Client: The target is a bacterial protein with an N-terminal domain resembling that of the restriction protein Mrr. Its sequence, possibly just one domain, is: MNSKPNRITESKIGIAALRIMASRPSGEATVHRIKKEMPNYVNLTSEDREQSETRPNEEMWEQQVRNLKSHAATEGNIFCEGFADTPRKGVYKITTAGRSHLRGMGY

My starting binder is a nanobody, numbered sequentially rather than by an antibody scheme: QVQLVESGGGLVQAGDSLRLSCAASGRTDIILVMGWFRQAPGKERERVASIDLREGLTDYADSVKGRFTISRDNAKRTLYLQMNTLKPEDTAVYYCAAWAGNGKIYWGQGTQVTVSS

Predicted structure:
């Protein structure tokens, strides 16, 4: 459903994650750091902060950050489109294509 | 608007080398980044390597670092992937990709690389 139930889209989470990775000197950011910094890049609603159905110690938006990797086969996903890699468990790294993509968006 | 044609795939033995080529045609003036993906049977497509055409910066998947080299010739519209010390796990269809300034990603049809043990 794309009726905007007042939750952030995975696409917006993905772009913010790329921006967080790009802000790091190495281009790498842990999933933990991406979650920590995410509120500085996006507006999260009370619906975004509801408890995750599958991860009771996480909010829904935090699940979406993890879902970036789980959904890596989906068209438009930052890993599917080649904008980021996972060099090791729990770490995302922006690629040259990801940096080019951010520049095209004005970041 | 952009067409990509891969070549150079084939059947080789473990330890061998192969060089893949990708010729870009059409609106090549809008291409910002080129790269290679691969997909093995039953697995997700994965990025292998990419190169920024403006600055020449490269990056590689960890699984191929030190063995594969992405490059382009002086025409800047032909992309290569030199694959050294090939392993059976490198067996896949390899796809050329081009990230364009219009926000689209263009794909080739792929070339099969098979590495027998």
């Amino acid at each position: 459903m794309n009726s905007k139930p007042n939750r952030i889209t995975e696409s917006k989470i993905g772009i913010a994650a790329l921006r967080i990775m790009a802000s790091r000197p190495s281009g790498e950011a842990t999933v933990h750091r991406i979650k920590k910094e995410m509120p500085n890049y996006v507006n999260l609603t009370s619906e975004d902060r509801e408890q995750s159905e599958t991860r009771p110690n996480e909010e829904m938006w935090e699940q979406q950050v993890r879902n970036l990797k789980s959904h890596a086969a989906t068209e438009g996903n930052i890993f599917c489109e080649g904008f980021a890699d996972t060099p090791r468990k729990g770490v995302y790294k922006i690629t040259t294509a990801g940096r080019s993509h951010l520049r095209g968006m004005g970041y | 608007q952009v067409q990509l044609v891969e070549s150079g795939g084939g059947l080789v033995q473990a330890g061998d080398s192969l060089r893949l080529s990708c010729a870009a045609s059409g609106r090549t003036d809008i291409i910002l980044v080129m790269g290679w993906f691969r997909q093995a049977p039953g697995k997700e497509r994965e990025r292998v390597a990419s190169i920024d055409l403006r600055e020449g910066l490269t990056d590689y998947a960890d699984s191929v670092k030190g063995r594969f080299t992405i490059s382009r010739d002086n025409a800047k519209r032909t992309l290569y992937l030199q694959m050294n010390t090939l392993k059976p796990e490198d067996t896949a269809v390899y796809y050329c990709a081009a990230w364009a300034g219009n926000g689209k990603i263009y794909w080739g049809q792929g070339t099969q690389v098979t590495v027998s043990s």

Where does it sit?

Consultant: On a patch of helices and loops that includes the target's Glu81 to Asp85, Thr95 to Ala97, and Arg103. The complexes are models, so every binding outcome is a prediction, not a measurement. Each variant is built on, and compared with, the best design so far.

Client: Binder Glu55 in CDR2 and Gly103 in CDR3 make no steady target contact. Is E55K+G103N beneficial?

Consultant: Yes, predicted binding improves, and both replacements carry forward. Lys55 lies near the target's Arg103, a like charge, while binder Asn103 grazes target His101. These contacts don't explain the gain, and neither replacement can be credited alone.

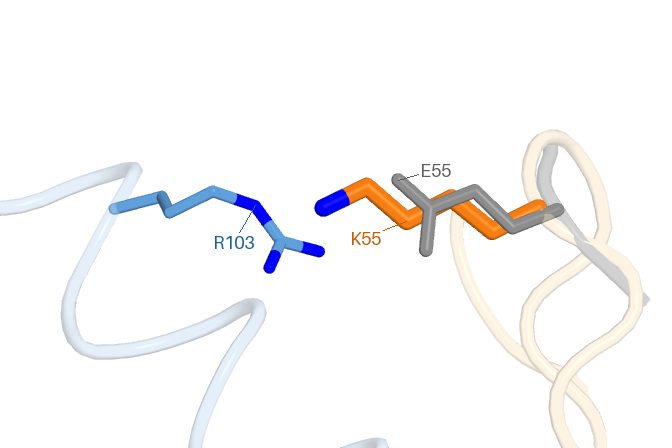
E55K beside target Arg103, with the old side chain gray, the new one orange and the target blue. These views use one predicted model apiece and draw its polar contacts as dashes; the description keeps to bonds found in a majority of the models.

Client: Ile105 in CDR3 rests against target Glu81. If I order I105R, should I expect better or worse binding?

Consultant: Far worse, by prediction. Arg105 forms a salt bridge with Glu81 and hydrogen bonds to the target backbone at Cys80 and Glu81, while binder Arg47 loses contact with target Gly82. Those polar bonds may not repay the cost of stripping water from charged groups.

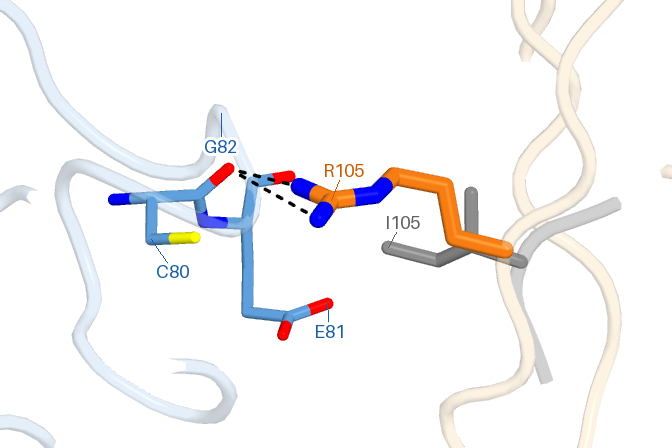
I105R with target Cys80, Glu81 and Gly82.

Client: Val33 in CDR1 nestles against target Thr96 and Ala97. Asp59 in CDR2 touches target Thr95 and hydrogen bonds to Thr96's side chain and backbone. Does V33F+D59S weaken the hold?

Consultant: Yes, the predicted hold is greatly reduced, with no reliable placement of the binder. Phenylalanine may crowd the interface, or serine may fall short of Thr96.

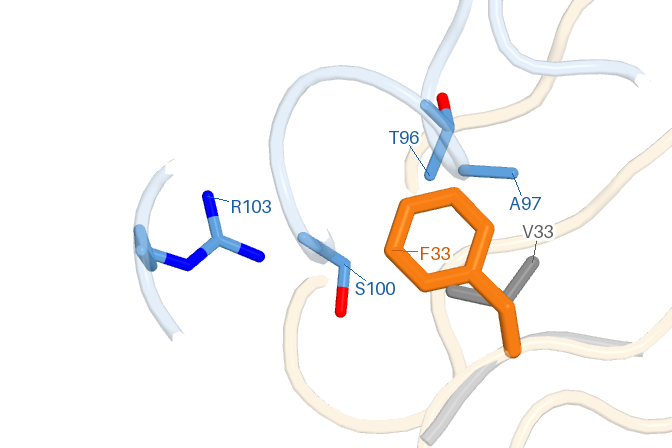
V33F overlaid on the earlier pose, with target Thr96, Ala97, Ser100 and Arg103.

Client: Leu57 in CDR2 only brushes target Thr96, which Asp59 grips. How is binding affected by L57S+D59Y?

Consultant: Very negatively in the model, which finds no convincing complex. Losing Asp59's hydrogen bonds is a plausible cause, though the pair leaves that unresolved.

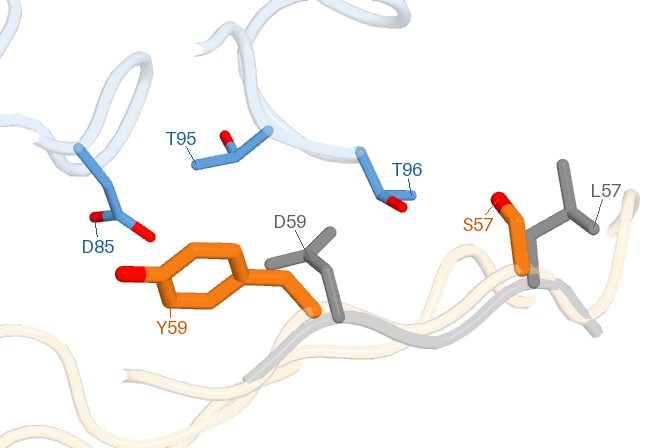
L57S+D59Y overlaid on the earlier pose, with target Asp85, Thr95 and Thr96.

Client: Trp99 in CDR3 lies against target Phe83 and Ala97 and hydrogen bonds to Glu81's backbone. Is binding lower or higher after W99K?

Consultant: Much lower, as computed, and the binding position becomes uncertain. A flexible, charged lysine probably cannot replace a broad ring that covers nonpolar surface while donating a hydrogen bond.

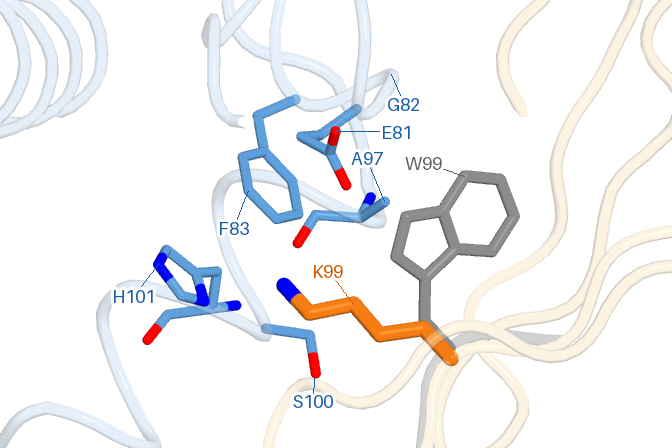
W99K overlaid on the earlier pose, with target residues including Glu81, Phe83 and Ala97.

Client: Back to Val33 and Asp59, both touching target Thr96. Say whether V33M+D59E raises binding.

Consultant: It doesn't; predicted binding falls sharply, leaving no dependable pose. Both replacements keep the general chemistry but add length, so fit may matter at either position or both.

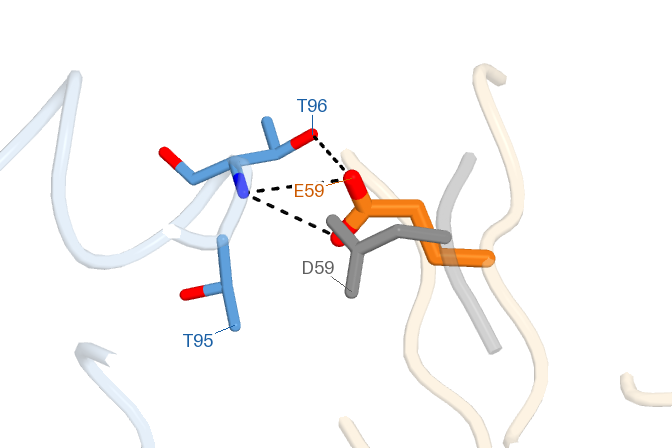
D59E with target Thr95 and Thr96.

Client: Leu32 in CDR1 just grazes target Ser100. Can L32Y be considered beneficial?

Consultant: No, it is predicted to be highly detrimental, and the binder has no clear placement. So faint an original contact doesn't explain that; perhaps the ring disturbs the loop's shape.

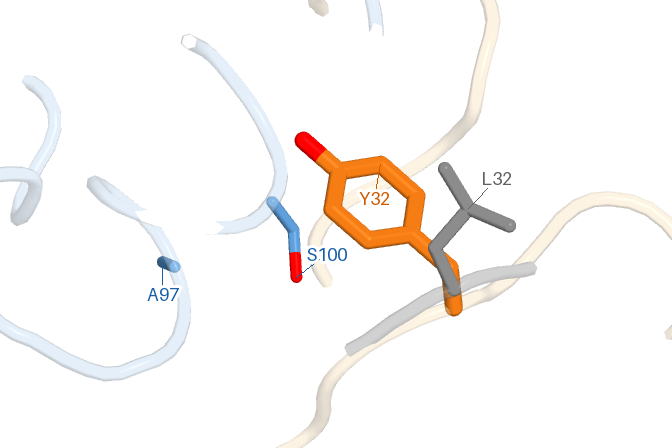
L32Y with target Ala97 and Ser100.

Client: I'm weighing D59T, at the aspartate bonded to target Thr96. Better or worse?

Consultant: Worse; predicted binding drops steeply, with no trustworthy complex. Threonine can hydrogen bond, but its single hydroxyl probably cannot stand in for two carboxylate oxygens.

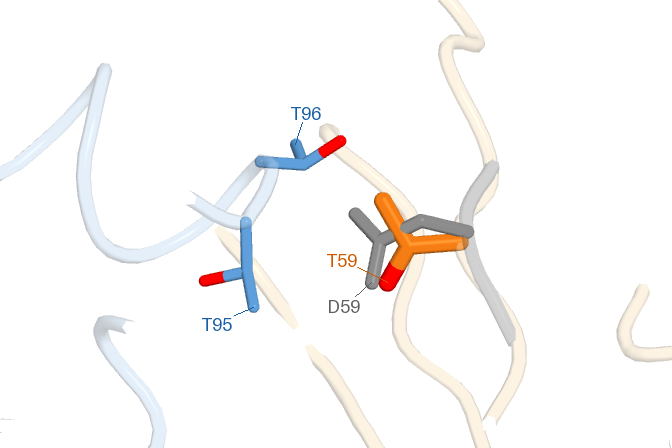
D59T overlaid on the earlier pose, with target Thr95 and Thr96.

Client: Asp59 also lies near the like charge of target Asp85. Does D59H reduce the hold?

Consultant: Yes, severely in the prediction, which settles on no pose. Any relief from repulsion seems to count for less than aspartate's fit against Thr96.

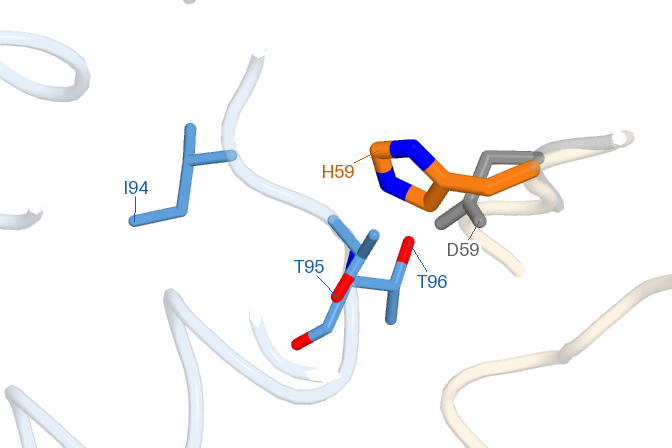
D59H overlaid on the earlier pose, with target Ile94, Thr95 and Thr96.

Client: What does L32F do to binding, given Leu32's light touch on target Ser100?

Consultant: The predicted effect is strongly negative, again without a credible complex. Phenylalanine lacks tyrosine's hydroxyl, so their shared ring is the likelier problem.

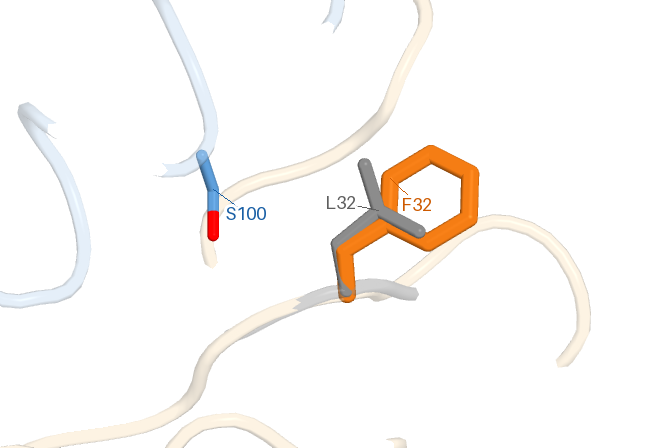
L32F with target Ser100.

Client: Is binding lower or higher with D59Y alone, replacing the aspartate at target Thr95 and Thr96?

Consultant: Far lower, the model suggests, with no secure placement. Tyrosine presumably cannot reproduce the hydrogen bonds in that space. This suffices to account for the L57S+D59Y result, leaving L57S's own effect unknown.

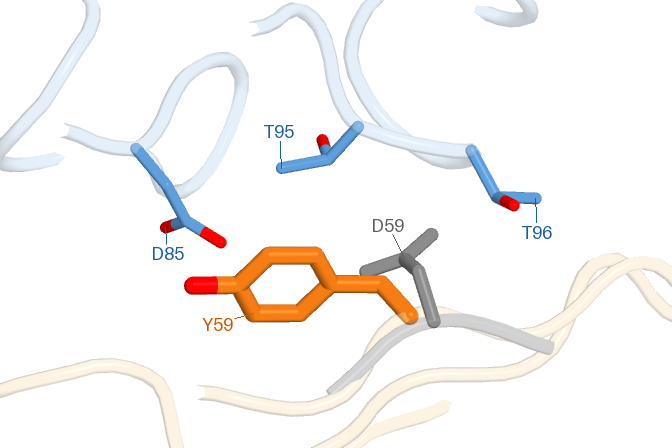
D59Y overlaid on the earlier pose, with target Asp85, Thr95 and Thr96.

Client: Ser50 in CDR2 initially hydrogen bonded to target Thr96 but now has no steady contact. Tell me whether S50M raises binding.

Consultant: It does in the prediction, and it joins the best design so far. Met50 lies across target Thr95, Thr96 and Ala97, probably filling space that serine left open. Elsewhere, binder Glu44 gains a salt bridge to target Lys69 and Lys55 settles against target Arg103, while Arg47 and Asp59 lose touch with target Gly82 and Thr95, respectively.

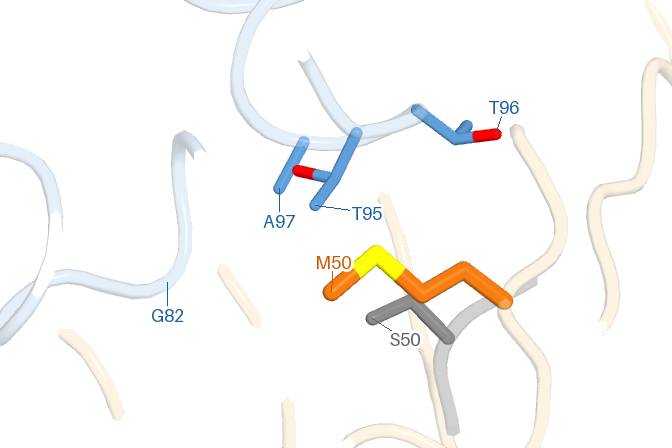
S50M with target Gly82, Thr95, Thr96 and Ala97.

Client: Asp52 in CDR2 forms a salt bridge with target Arg103, and Ile105 contacts target Glu81. Is D52R+I105V beneficial?

Consultant: No, it is expected to be very detrimental, and no reliable pose emerges. Arginine facing arginine would turn attraction into repulsion, although the smaller valine may contribute too.

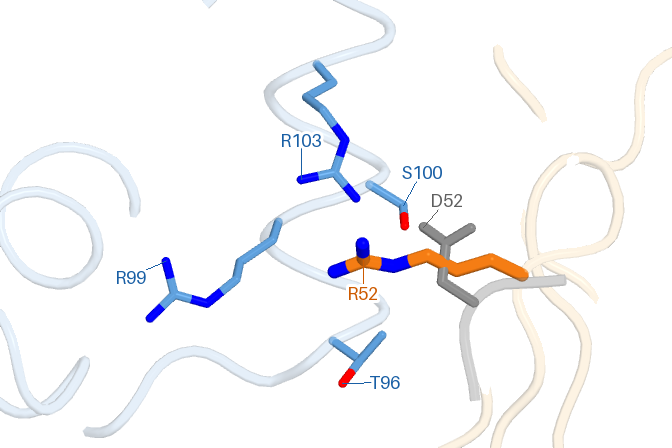
D52R with target Thr96, Arg99, Ser100 and Arg103.

Client: Suppose I order I105L, changing only that isoleucine against target Glu81. Better or worse?

Consultant: Better; predicted binding improves, so Leu105 is kept. It rests on the same Glu81, so the contacts offer no explanation, though leucine's different branching may fit more comfortably.

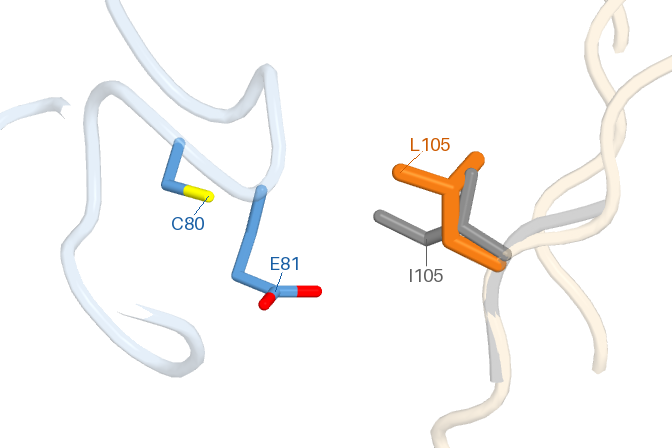
I105L with target Cys80 and Glu81.

Client: Does V33M by itself loosen the hold, given Val33's contact with target Thr96 and Ala97?

Consultant: Yes, the modelled hold is greatly weakened, with no well-defined complex. Together with V33F+D59S, that suggests little room beyond valine. It also means D59E cannot be judged from V33M+D59E.

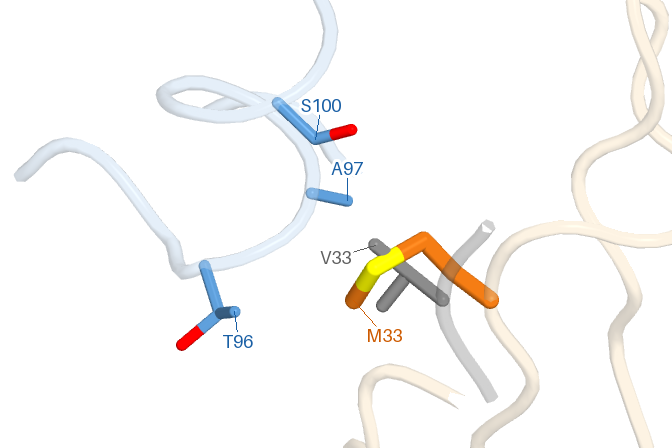
V33M with target Thr96, Ala97 and Ser100.

Client: How does D52Q affect binding, at the aspartate paired with target Arg103?

Consultant: Very negatively, by prediction. Gln52 only skims target Thr96 and Arg103, and binder Lys55 loses its contact with that arginine. The salt bridge is gone, which suggests that polarity without negative charge is insufficient here.

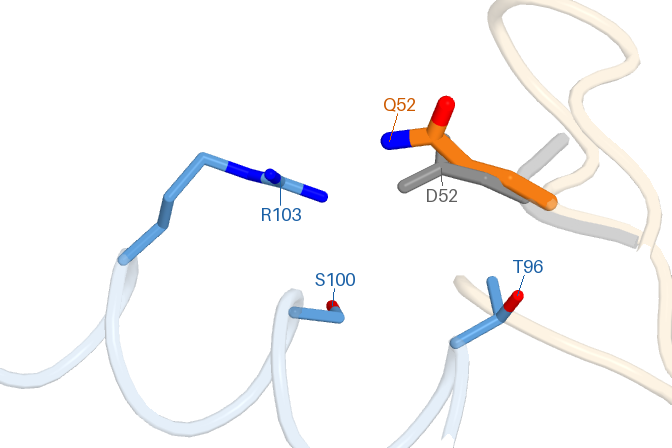
D52Q with target Thr96, Ser100 and Arg103.

Client: Met50 covers target Thr95 to Ala97, and Lys55 leans on target Arg103. Is binding lower or higher after M50S+K55E?

Consultant: Much lower, as predicted. Ser50 hydrogen bonds to Thr96 and Glu55 has no steady contact, while binder Asp59 and Asn103 gain contact with target Thr95 and His101, respectively. The earlier S50M result points to lost methionine packing, but K55E may share the responsibility.

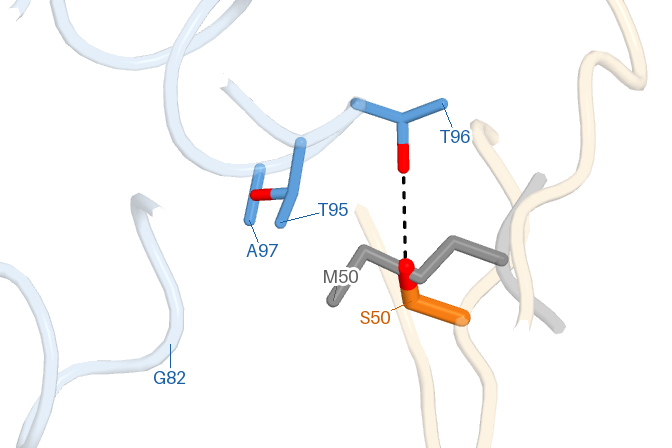
M50S with target Gly82, Thr95, Thr96 and Ala97.

Client: With Lys55 against target Arg103 and Leu105 against target Glu81, say whether K55E+L105I raises binding.

Consultant: It doesn't; it lowers predicted binding. Glu55 forms a salt bridge with Arg103, and Ile105 still touches Glu81. Giving up leucine's earlier gain could account for the drop, so position 55's own preference remains unsettled.

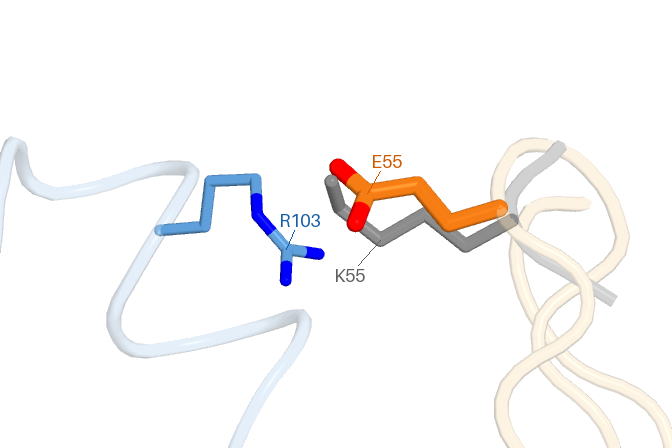
K55E with target Arg103.

Client: Which design comes out best overall?

Consultant: The one carrying S50M+E55K+G103N+I105L, predicted to bind far better than the start, with a confidently modelled interface: QVQLVESGGGLVQAGDSLRLSCAASGRTDIILVMGWFRQAPGKERERVAMIDLRKGLTDYADSVKGRFTISRDNAKRTLYLQMNTLKPEDTAVYYCAAWAGNNKLYWGQGTQVTVSS

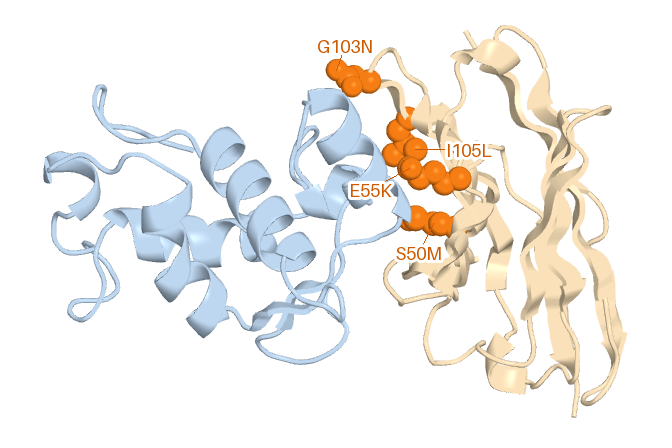
The final complex, with the target pale blue, the binder pale orange and side chains that differ from the start as orange spheres.

Client: So what does this target want from a binder?

Consultant: The predictions favor close packing over the target's Thr95 to Ala97, from a compact valine at binder position 33 and a flexible, nonpolar methionine at 50. They favor tryptophan at 99, covering target Phe83 and Ala97 while bonding to Glu81's backbone, and leucine at 105 against Glu81.

Around that core, they favor two binder aspartates: Asp59 to hydrogen bond with target Thr96, and Asp52 to pair with target Arg103. Framework Arg47 keeps its salt bridge to target Asp85, though it is never varied, and Lys55 and Asn103 stay without individual credit.

They argue against aromatic rings at binder position 32, extra bulk at 33, lysine at 99, arginine at 105, and giving up either aspartate. An added salt bridge is no guarantee of better predicted binding on this surface.